# Reading a helical minibinder against Peptidase M50, one change at a time

The target is Peptidase M50 from Tsukamurella, and the binder is a 68-residue minibinder.

Target sequence: MSSVTQSTVVLRAPDVRIPAGLRDLETVTVDLDSVKAELKRKMPYPRRLIVAGPDELLAAVIARLLAAERLDVEVAFAPTENSRASAIYPPGDPLTGVPRSVPLIRDDRGFVLVGQARITGPDGGPLTGETFVDSEKLFTGQAKAIIVEPTGSGAGVRARLAKGMRRKWLSGRAAQTGGLELVVTRDGRTDPSVVTRSTFYRHTDDWLLIS

Starting binder sequence: MSEEIVEILDKMLVDISVMMRKVEQEYDKQKDKNKEAKKIFKKIWDELDKMEEEVVEILKEVKKMLKK

Here is the predicted structure of the unmutated complex.
């Protein structure tokens, strides 16, 4: 077997500084526009990818591995600052850590979620509709917003209302929202489409987090 | 009002979210062991949640102003 360093590639976001311990590794600078093409150039994929960048780059890399049917590739996460994903999926040392299967969360538009999604009505206003987590109803009627997050382990997805003193997470394999005019924000990026359905669910295969 | 303020507010939201997760973890450790600690962590979580929603509302207002 080749050493981890021989089979490892660093995918760095632009302007991200590579830690000294990783400088000897093959490094490719990528952003959301280039990650698909650059990973295609690395086929067959390395045994391990170190994602040095923001949550959205991590999500994009996982999405590419899923599309290529290569979720066997180990993913190490090296965020440059505080990160929702690193709180949900605590990373280990990129070189000495070991792979762990963790839930892969996607939505019905094919996006991978690693941090938080927020569902509202238009212009950040309230939504009218209903949300279920598996067979359990979270709400029906009007709500300020629905918050959806990966659980990081276990069931896969959790959801709650944004408003109310007795807010309770419901956890399950899928969080399904239906309504009149829904706007979805994923990891800080607002989808320009107004939709009537939004589903976040645990994909059948896990991804491999170095922890 | 500058785009720098949007970045500050976005960073605040991330920090609050991370803190809320950590508080949830501490709550889970204490829920069957220390009733007073459990109550304190719940209060902290509730205050972080209120801050998050206030920051969300402020961010919406700032973005609206910047489009004008």
């Amino acid at each position: 077997m080749s050493s981890v360093t021989q089979s490892t590639v660093v995918l760095r976001a632009p302007d991200v500084r590579i830690p000294a311990g990783l400088r000897d590794l093959e490094t490719v600078t990528v952003d959301l526009d280039s990650v698909k093409a650059e990973l295609k150039r690395k086929m067959p994929y390395p045994r391990r990818l170190i994602v040095a960048g923001p949550d959205e780059l991590l999500a994009a890399v996982i999405a590419r591995l899923l599309a290529a049917e290569r979720l066997d590739v180990e993913v190490a996460f090296a965020p440059t600052e505080n990160s929702r994903a690193s709180a949900i999926y605590p990373p280990g040392d990129p070189l000495t850590g070991v792979p762990r299967s963790v839930p892969l969360i996607r939505d019905d538009r094919g996006f991978v979620l690693v941090g938080q999604a927020r569902i509202t009505g238009p212009d950040g206003g309230p939504l009218t509709g209903e949300t279920f987590v598996d067979s359990e109803k979270l709400f029906t009627g009007q709500a300020k917003a629905i918050i959806v997050e990966p659980t990081g382990s276990g069931a896969g997805v959790r959801a709650r209302l944004a408003k109310g003193m007795r807010r309770k997470w419901l956890s399950g394999r899928a969080a399904q929202t239906g309504g009149l005019e829904l706007v979805v924000t994923r990891d800080g990026r607002t989808d320009p489409s107004v939709v009537t359905r939004s589903t976040f669910y645990r994909h059948t295969d896990d991804w491999l987090l170095i922890s | 009002m500058s785009e720098e303020i949007v970045e500050i507010l976005d960073k605040m939201l991330v920090d609050i979210s991370v803190m809320m997760r950590k508080v949830e973890q501490e709550y889970d450790k204490q829920k069957d062991k220390n009733k007073e600690a459990k109550k304190i962590f719940k209060k902290i979580w509730d205050e972080l949640d209120k801050m998050e929603e206030e920051v969300v509302e402020i961010l919406k207002e700032v973005k609206k102003m910047l489009k004008k």

Every structure, contact and ranking described here comes from computation, and nothing has been measured at the bench.

## Gln25Arg

What happens when a neutral side chain on the binder's first helix becomes a positive one? In the starting design, which serves as the first reference, binder Gln25 sits at the edge of the interface and only grazes the target's Ala87.

The change is predicted to be tolerated, with the ranking about level, so the starting design remains the reference. Arg25 now hydrogen-bonds to the backbone of target Ala87. That extra contact brings no visible gain, perhaps because a single polar bond at the rim adds little.

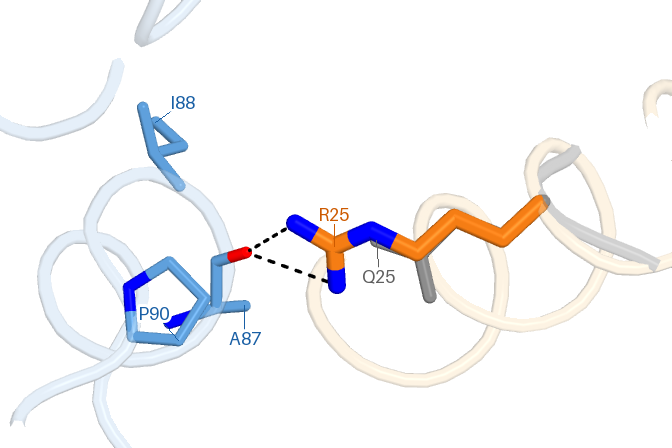
Binder Gln25Arg beside target Ala87, Ile88 and Pro90, with the old side chain in gray, the new one in orange and the target in blue. Only one of the repeated predictions is pictured each time, with dashes for its possible hydrogen bonds; the description keeps to bonds found in a majority of the models.

## Glu24Gln/Trp45Phe/Asp49Tyr

Can three positions facing the target's arginines change together? On helix 1, binder Glu24 forms a salt bridge with target Arg158 and a hydrogen bond to target Trp169. On helix 2, Trp45 packs against target Arg160 and Arg167, while Asp49 forms salt bridges with the same two arginines.

The calculation strongly disfavors the trio, and the reference is unchanged. Gln24 and Phe45 hold no steady contact with the target, while Tyr49 packs on Arg160 and Arg167. Losing the negative charge at 24 probably weakens the hold on Arg158, but the three changes cannot be separated.

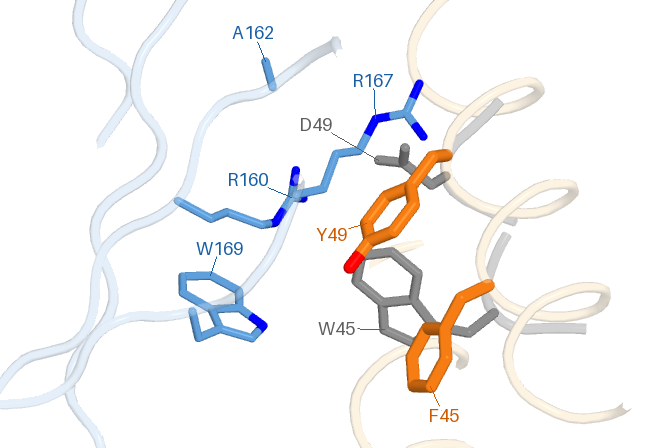
Binder Trp45Phe and Asp49Tyr near target Arg160, Ala162, Arg167 and Trp169.

## Arg21His/Glu24Trp/Trp45His

How much do the two charged residues of helix 1 matter when Trp45 changes with them? Binder Arg21 is busy: it packs on target Ala87 and Ile88, forms a salt bridge with target Glu149 and hydrogen-bonds to the backbone of Pro150, although target Arg158, of like charge, is close by. Glu24 and Trp45 make the contacts described above.

This combination ranks far lower, so the starting design stays in place. The model no longer places the binder reliably, which means its new contacts cannot be read. One likely factor is the loss of charge pairing at 21 and 24, though no single change can be blamed.

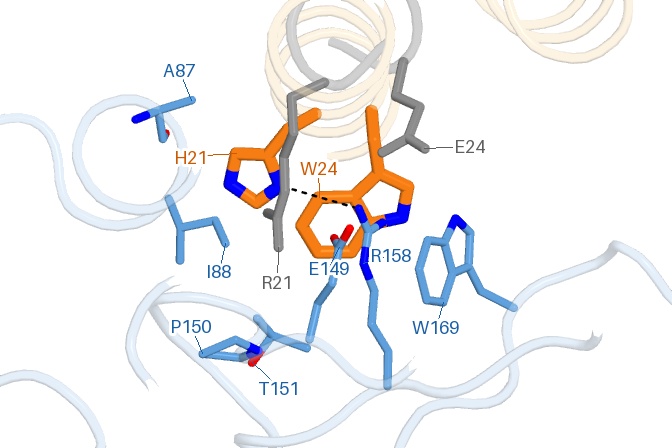
Binder Arg21His and Glu24Trp near target Ala87, Ile88, Glu149, Pro150, Thr151, Arg158 and Trp169.

## Arg21Leu/Glu24Asp/Gln25Phe

Would a greasy residue at 21, a shorter acid at 24 and an aromatic ring at 25 suit this face of helix 1? Arg21 combines packing with a salt bridge to target Glu149, Glu24 holds target Arg158 and Trp169, and Gln25 barely meets Ala87.

The trio is predicted to be severely damaging, and the reference does not move. Leu21 still packs on target Ala87 and Ile88 but has no partner for Glu149. Asp24 keeps the salt bridge to Arg158 and the bond to Trp169, and adds a salt bridge to Arg167. Phe25 finds no steady contact. Elsewhere, binder Asp28 gains a salt bridge with Arg167 while Asp46 loses its own, and Val14 and Val18 lose some packing. The missing positive charge at 21 is a plausible cause, but not an isolated one.

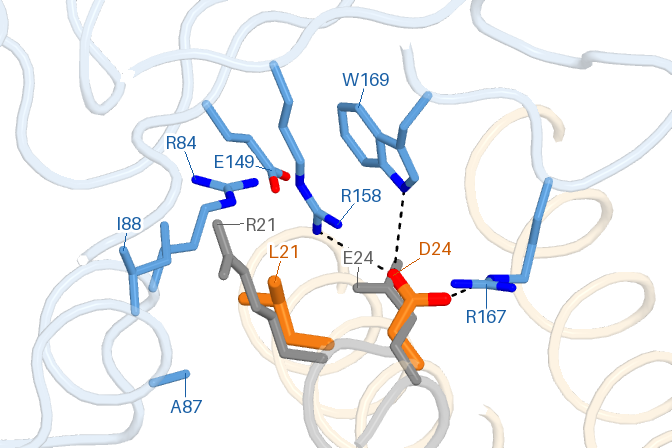
Binder Arg21Leu and Glu24Asp near target Arg84, Ala87, Ile88, Glu149, Arg158, Arg167 and Trp169.

## Asp49Glu/Glu52Phe/Glu53Arg

What if the acidic stretch of helix 2 is rewritten? In the reference, binder Asp49 pairs with target Arg160 and Arg167, Glu52 with Arg118 and Arg160, and Glu53 with Arg118 and Lys144.

The combination is expected to hurt badly, and it is not carried forward. No dependable placement of the binder emerges. Two acids facing positive target residues are gone, and Arg53 would bring like charge towards Arg118 and Lys144, which probably contributes. The share of each change is unknown.

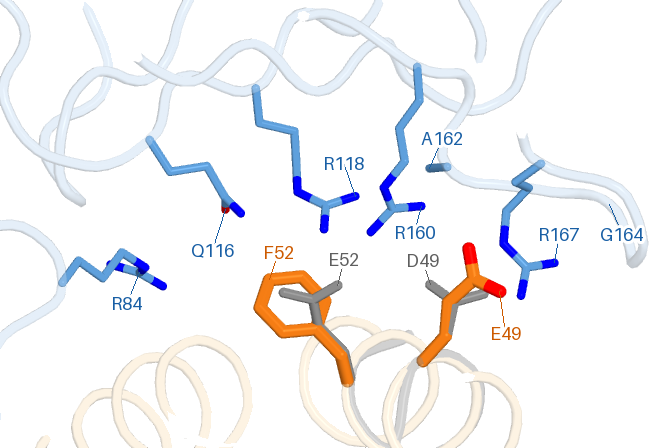
Binder Asp49Glu and Glu52Phe, laid onto the earlier design's pose, near target Arg84, Gln116, Arg118, Arg160, Ala162, Gly164 and Arg167.

## Val18Ile/Glu24Val/Asp49Glu

Do a slightly larger greasy residue, a lost acid and a lengthened acid work together? Binder Val18, on helix 1, packs on target Asn82 and Ala87. Glu24 pairs with Arg158 and bonds to Trp169, and Asp49 pairs with Arg160 and Arg167.

The answer is a steep drop in the ranking, leaving the starting design as the reference. The predicted complex is too uncertain for contacts to be trusted. Val24 cannot offer a charge to Arg158, a likely part of the problem, but the trial does not isolate it.

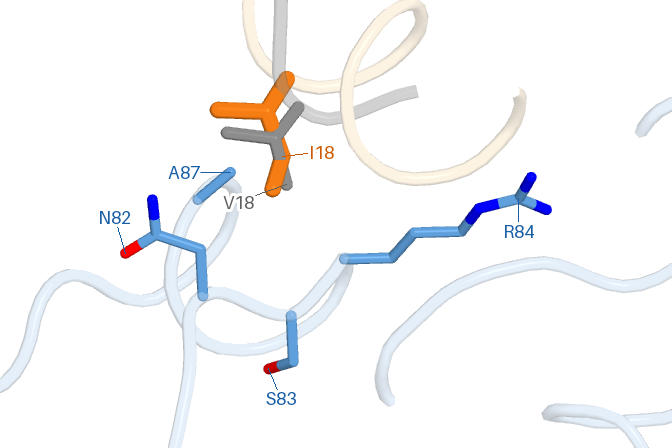
Binder Val18Ile near target Asn82, Ser83, Arg84 and Ala87.

## Arg21Gln

Can a polar but neutral side chain stand in for Arg21? This is a single change at the residue that packs on target Ala87 and Ile88, pairs with Glu149 and bonds to the backbone of Pro150.

The calculation disfavors it by a wide margin, and Arg21 stays. The model loses its confident placement of the binder. Because nothing else changes, the result points to position 21 itself. Glutamine can still hydrogen-bond but carries no charge for Glu149, which is probably why it falls short.

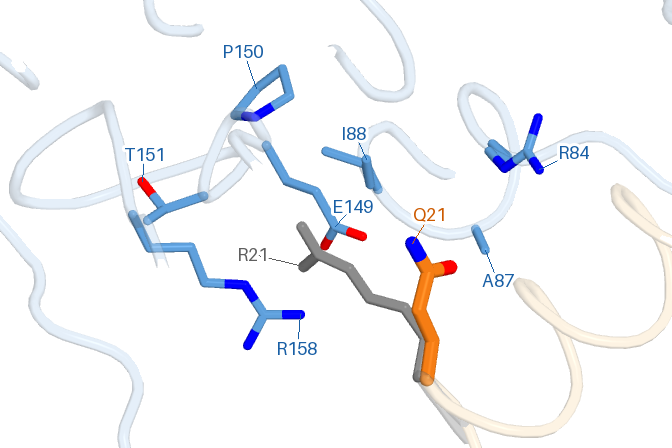
Binder Arg21Gln near target Arg84, Ala87, Ile88, Glu149, Pro150, Thr151 and Arg158.

## Met20Leu/Arg21Phe/Glu53Ile

Could more greasy surface make up for charge on both helices? Binder Met20 has only marginal contact with target Arg160, while Arg21 and Glu53 form salt bridges, the first with Glu149 and the second with Arg118 and Lys144.

The trio ranks far lower and is set aside. Its binding position cannot be modelled with confidence. Phe21 and Ile53 both give up charges that faced opposite charges on the target, a reasonable explanation, though one shared between them.

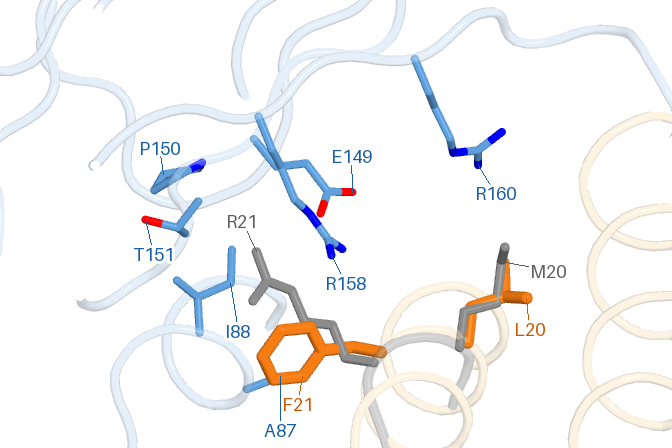
Binder Met20Leu and Arg21Phe, laid onto the earlier design's pose, near target Ala87, Ile88, Glu149, Pro150, Thr151, Arg158 and Arg160.

## Glu52Trp

Is a large aromatic ring acceptable in the middle of helix 2? Binder Glu52 forms salt bridges with target Arg118 and Arg160, and here it changes alone.

The change is predicted to be strongly damaging, so Glu52 is kept. The variant has no trustworthy predicted arrangement on the target. Tryptophan is both bulky and uncharged, so it may crowd this spot as well as leaving two arginines without their acid.

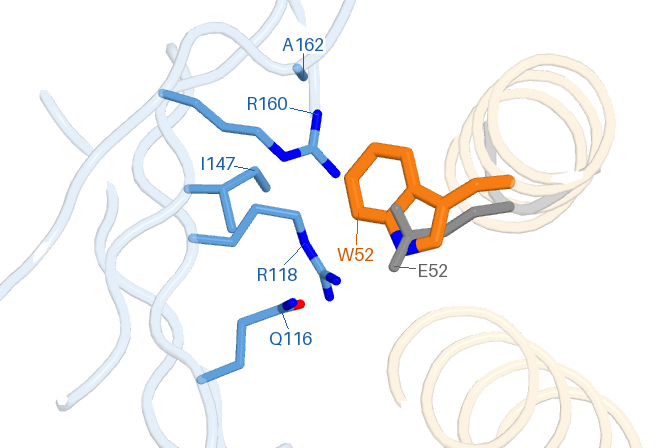
Binder Glu52Trp near target Gln116, Arg118, Ile147, Arg160 and Ala162.

## Asp32Asn

Does a charge in the loop between the helices matter? Binder Asp32 makes no steady contact with the target.

The ranking hardly moves, and the reference stays the same. Asn32 does not touch the target steadily either, which fits a position outside the interface.

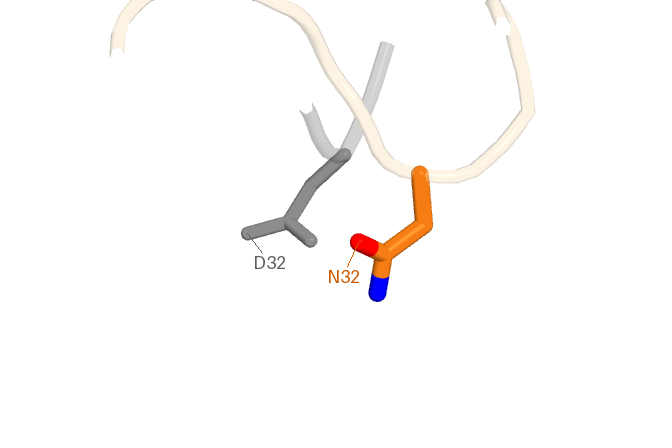
Binder Asp32Asn in the loop, with no target residue close enough to be drawn.

## Gln25Met

How does position 25 respond to a greasy, flexible side chain? As before, Gln25 makes only slight contact with target Ala87.

The change is predicted to be neutral, and Gln25 remains in the reference. Met25 has no steady contact with the target. Together with the level result for Gln25Arg, this suggests that the edge position is permissive, at least for these side chains.

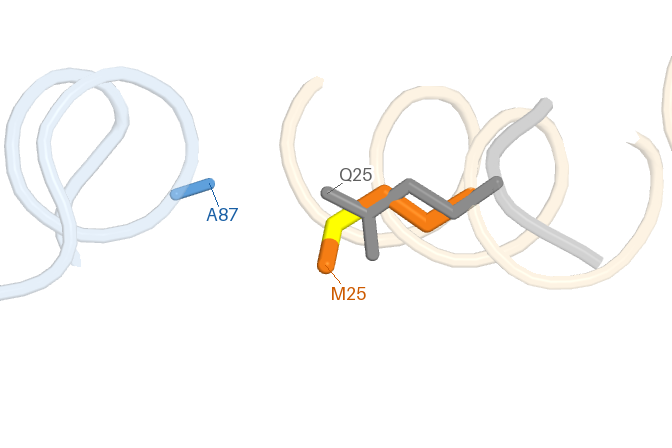
Binder Gln25Met near target Ala87.

## Asp46Asn

What is the salt bridge at position 46 worth? On helix 2, binder Asp46 pairs with target Arg167, and asparagine keeps nearly the same size without the charge.

The calculation sees little difference, and the starting design is retained. The salt bridge disappears, leaving only a faint contact between Asn46 and target Arg166. This bridge therefore seems dispensable, perhaps because other binder residues also engage Arg167.

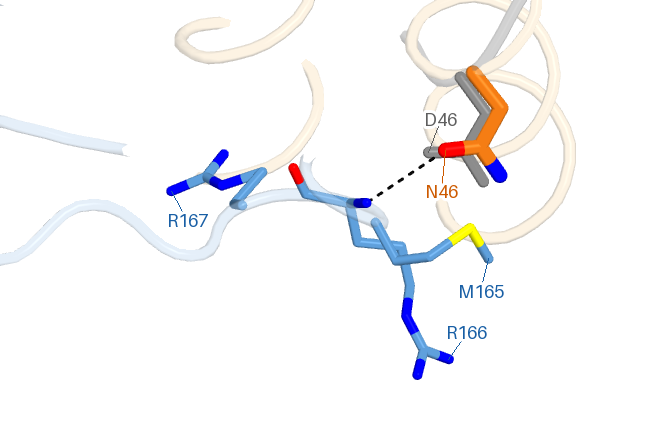
Binder Asp46Asn near target Met165, Arg166 and Arg167.

## Leu13Glu

Does adding an acid near target arginines help or hurt at position 13? Binder Leu13, on helix 1, only brushes target Arg84.

The change is disfavored, plainly though not drastically, and Leu13 stays. Yet Glu13 forms salt bridges with target Arg84 and Arg118, while neighboring Val14 loses its packing on Ser83. The contacts do not really explain the decline; they do show that added salt bridges need not improve the predicted ranking.

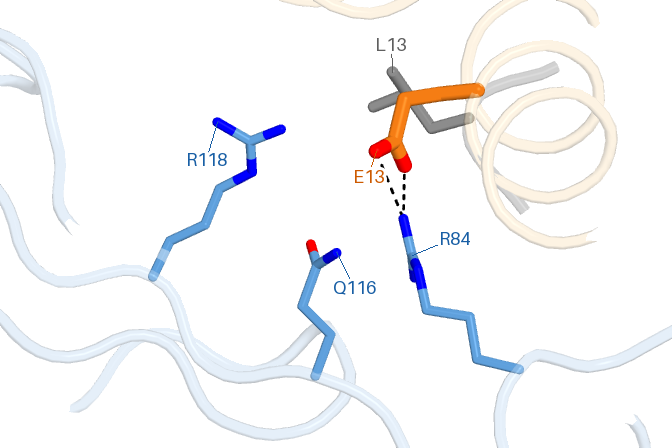
Binder Leu13Glu near target Arg84, Gln116 and Arg118.

## Arg21Pro

What does proline do at position 21? The residue at stake is again the arginine that pairs with target Glu149 and packs on Ala87 and Ile88.

It is expected to hurt severely, and the reference keeps Arg21. No reliable pose remains to be examined. Proline removes the charge and also tends to disrupt a helix, so either effect, or both, could be responsible.

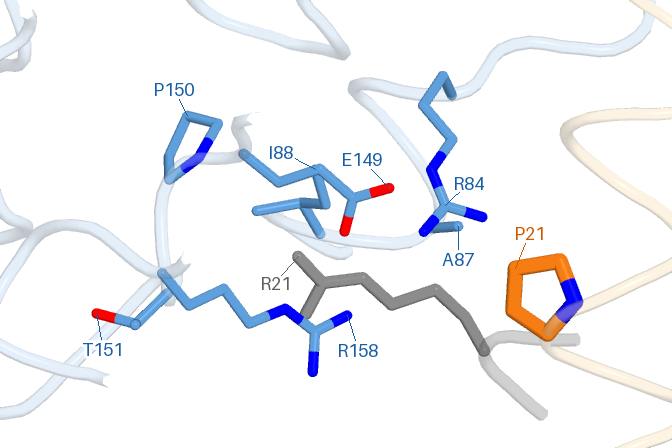
Binder Arg21Pro near target Arg84, Ala87, Ile88, Glu149, Pro150, Thr151 and Arg158.

## Glu57Asp

Does the length of an acid matter towards the end of helix 2? Binder Glu57 forms a salt bridge with target Lys144, and aspartate carries the same charge on a shorter side chain.

The change is predicted to be advantageous, so the reference now carries Glu57Asp. Asp57 keeps the salt bridge with Lys144. The listed contacts are the same, so they do not explain the gain; the shorter side chain may simply fit better.

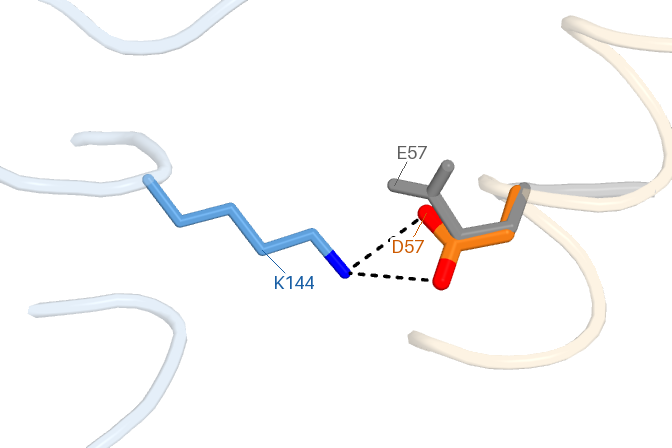
Binder Glu57Asp beside target Lys144.

## Asp10Glu/Lys42Glu/Asp49Phe

With Asp57 in place, how do two acids and an aromatic ring fare together? Binder Asp10 has no steady target contact. Lys42, on helix 2, lies near target Arg167, which has the same charge. Asp49 pairs with Arg160 and Arg167.

The trio ranks higher, and all three changes join Glu57Asp in the reference. Phe49 gives up the salt bridges but packs on target Arg160, Ala162, Lys163 and Arg167. Glu42 removes the like charge near Arg167, while Glu10 still touches nothing steadily. Binder Lys60 stops packing on Gly124. Broader packing and less repulsion are both plausible reasons, but the credit cannot be divided.

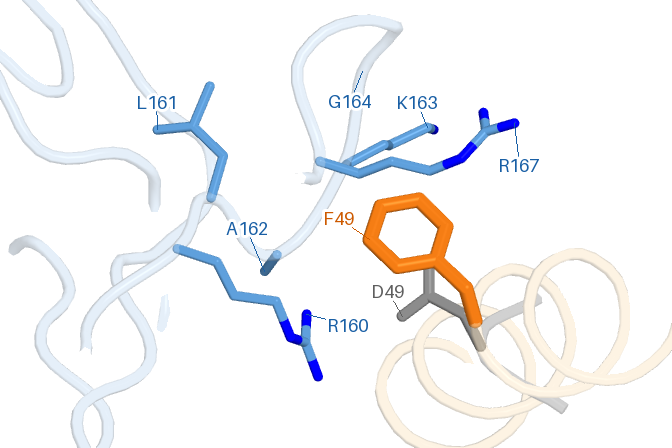
Binder Asp49Phe near target Arg160, Leu161, Ala162, Lys163, Gly164 and Arg167.

## Asp15Pro/Glu24Ser/Glu52Asn

Can the updated reference spare three of its acids? Binder Asp15 hydrogen-bonds to target Asn82, Glu24 holds Arg158 and Trp169, and Glu52 now pairs with Arg160.

The calculation disfavors this strongly, and the reference keeps all three acids. The modelled complex loses its definition. Removing three negative charges, two of them paired with arginines, is a likely contributor, and proline may also disturb helix 1. The trial cannot rank these effects.

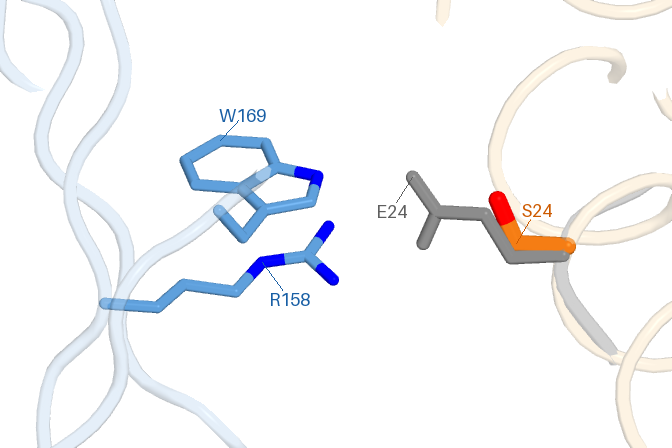
Binder Glu24Ser, laid onto the earlier design's pose, near target Arg158 and Trp169.

## The best design

The overall best is the reference carrying Asp10Glu, Lys42Glu, Asp49Phe and Glu57Asp. It is predicted to be far better than the starting design, with a confidently modelled interface.

Final binder sequence: MSEEIVEILEKMLVDISVMMRKVEQEYDKQKDKNKEAKKIFEKIWDELFKMEEEVVDILKEVKKMLKK

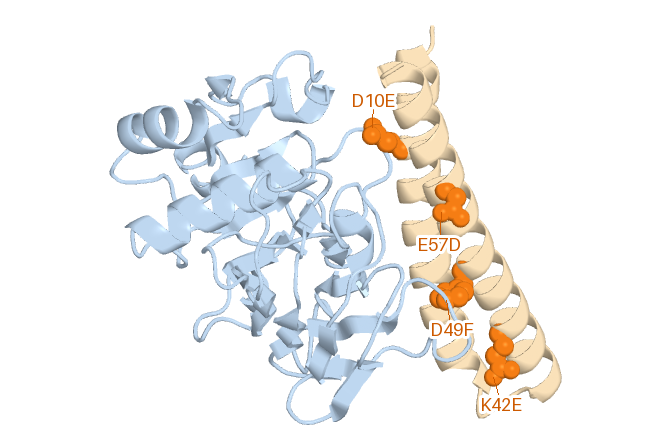
The whole final complex, with the target in pale blue, the binder in pale orange and the changed side chains as orange spheres.

## What this target wants from a binder

The predictions favor a binder whose charges mirror the target's. Position 21 on helix 1 gives the clearest lesson: keep arginine. It pairs with target Glu149 while packing on Ala87 and Ile88. Glutamine and proline each fail there alone, and histidine, leucine and phenylalanine appear only in combinations that fail.

Much of the remaining surface is positive and favors acids. Glu52, facing Arg160, is best kept, since tryptophan alone is strongly disfavored. Glu24, facing Arg158 and Trp169, and Glu53, facing Arg118 and Lys144, also look worth keeping, but they were only changed alongside other residues. Even aspartate at 24 sits in a losing trio, despite preserving the contacts. At 57, facing Lys144, the shorter aspartate is favored over glutamate.

Charge is not the whole story. Position 49 accepts phenylalanine in a winning combination, packing across Arg160, Ala162, Lys163 and Arg167, whereas tyrosine and glutamate there appear only in losing ones. Trp45 packs beside it and is a sensible residue to keep, though its role is not isolated. Small greasy residues at 14 and 18 suit the area around Arg84 and Ala87.

Some positions leave room: 25 tolerates arginine or methionine, 32 tolerates asparagine, and 46 can lose its charge without a clear penalty. The predictions advise against giving up Arg21, replacing Glu52 with a bulky ring, or adding an acid at 13 merely to gain salt bridges.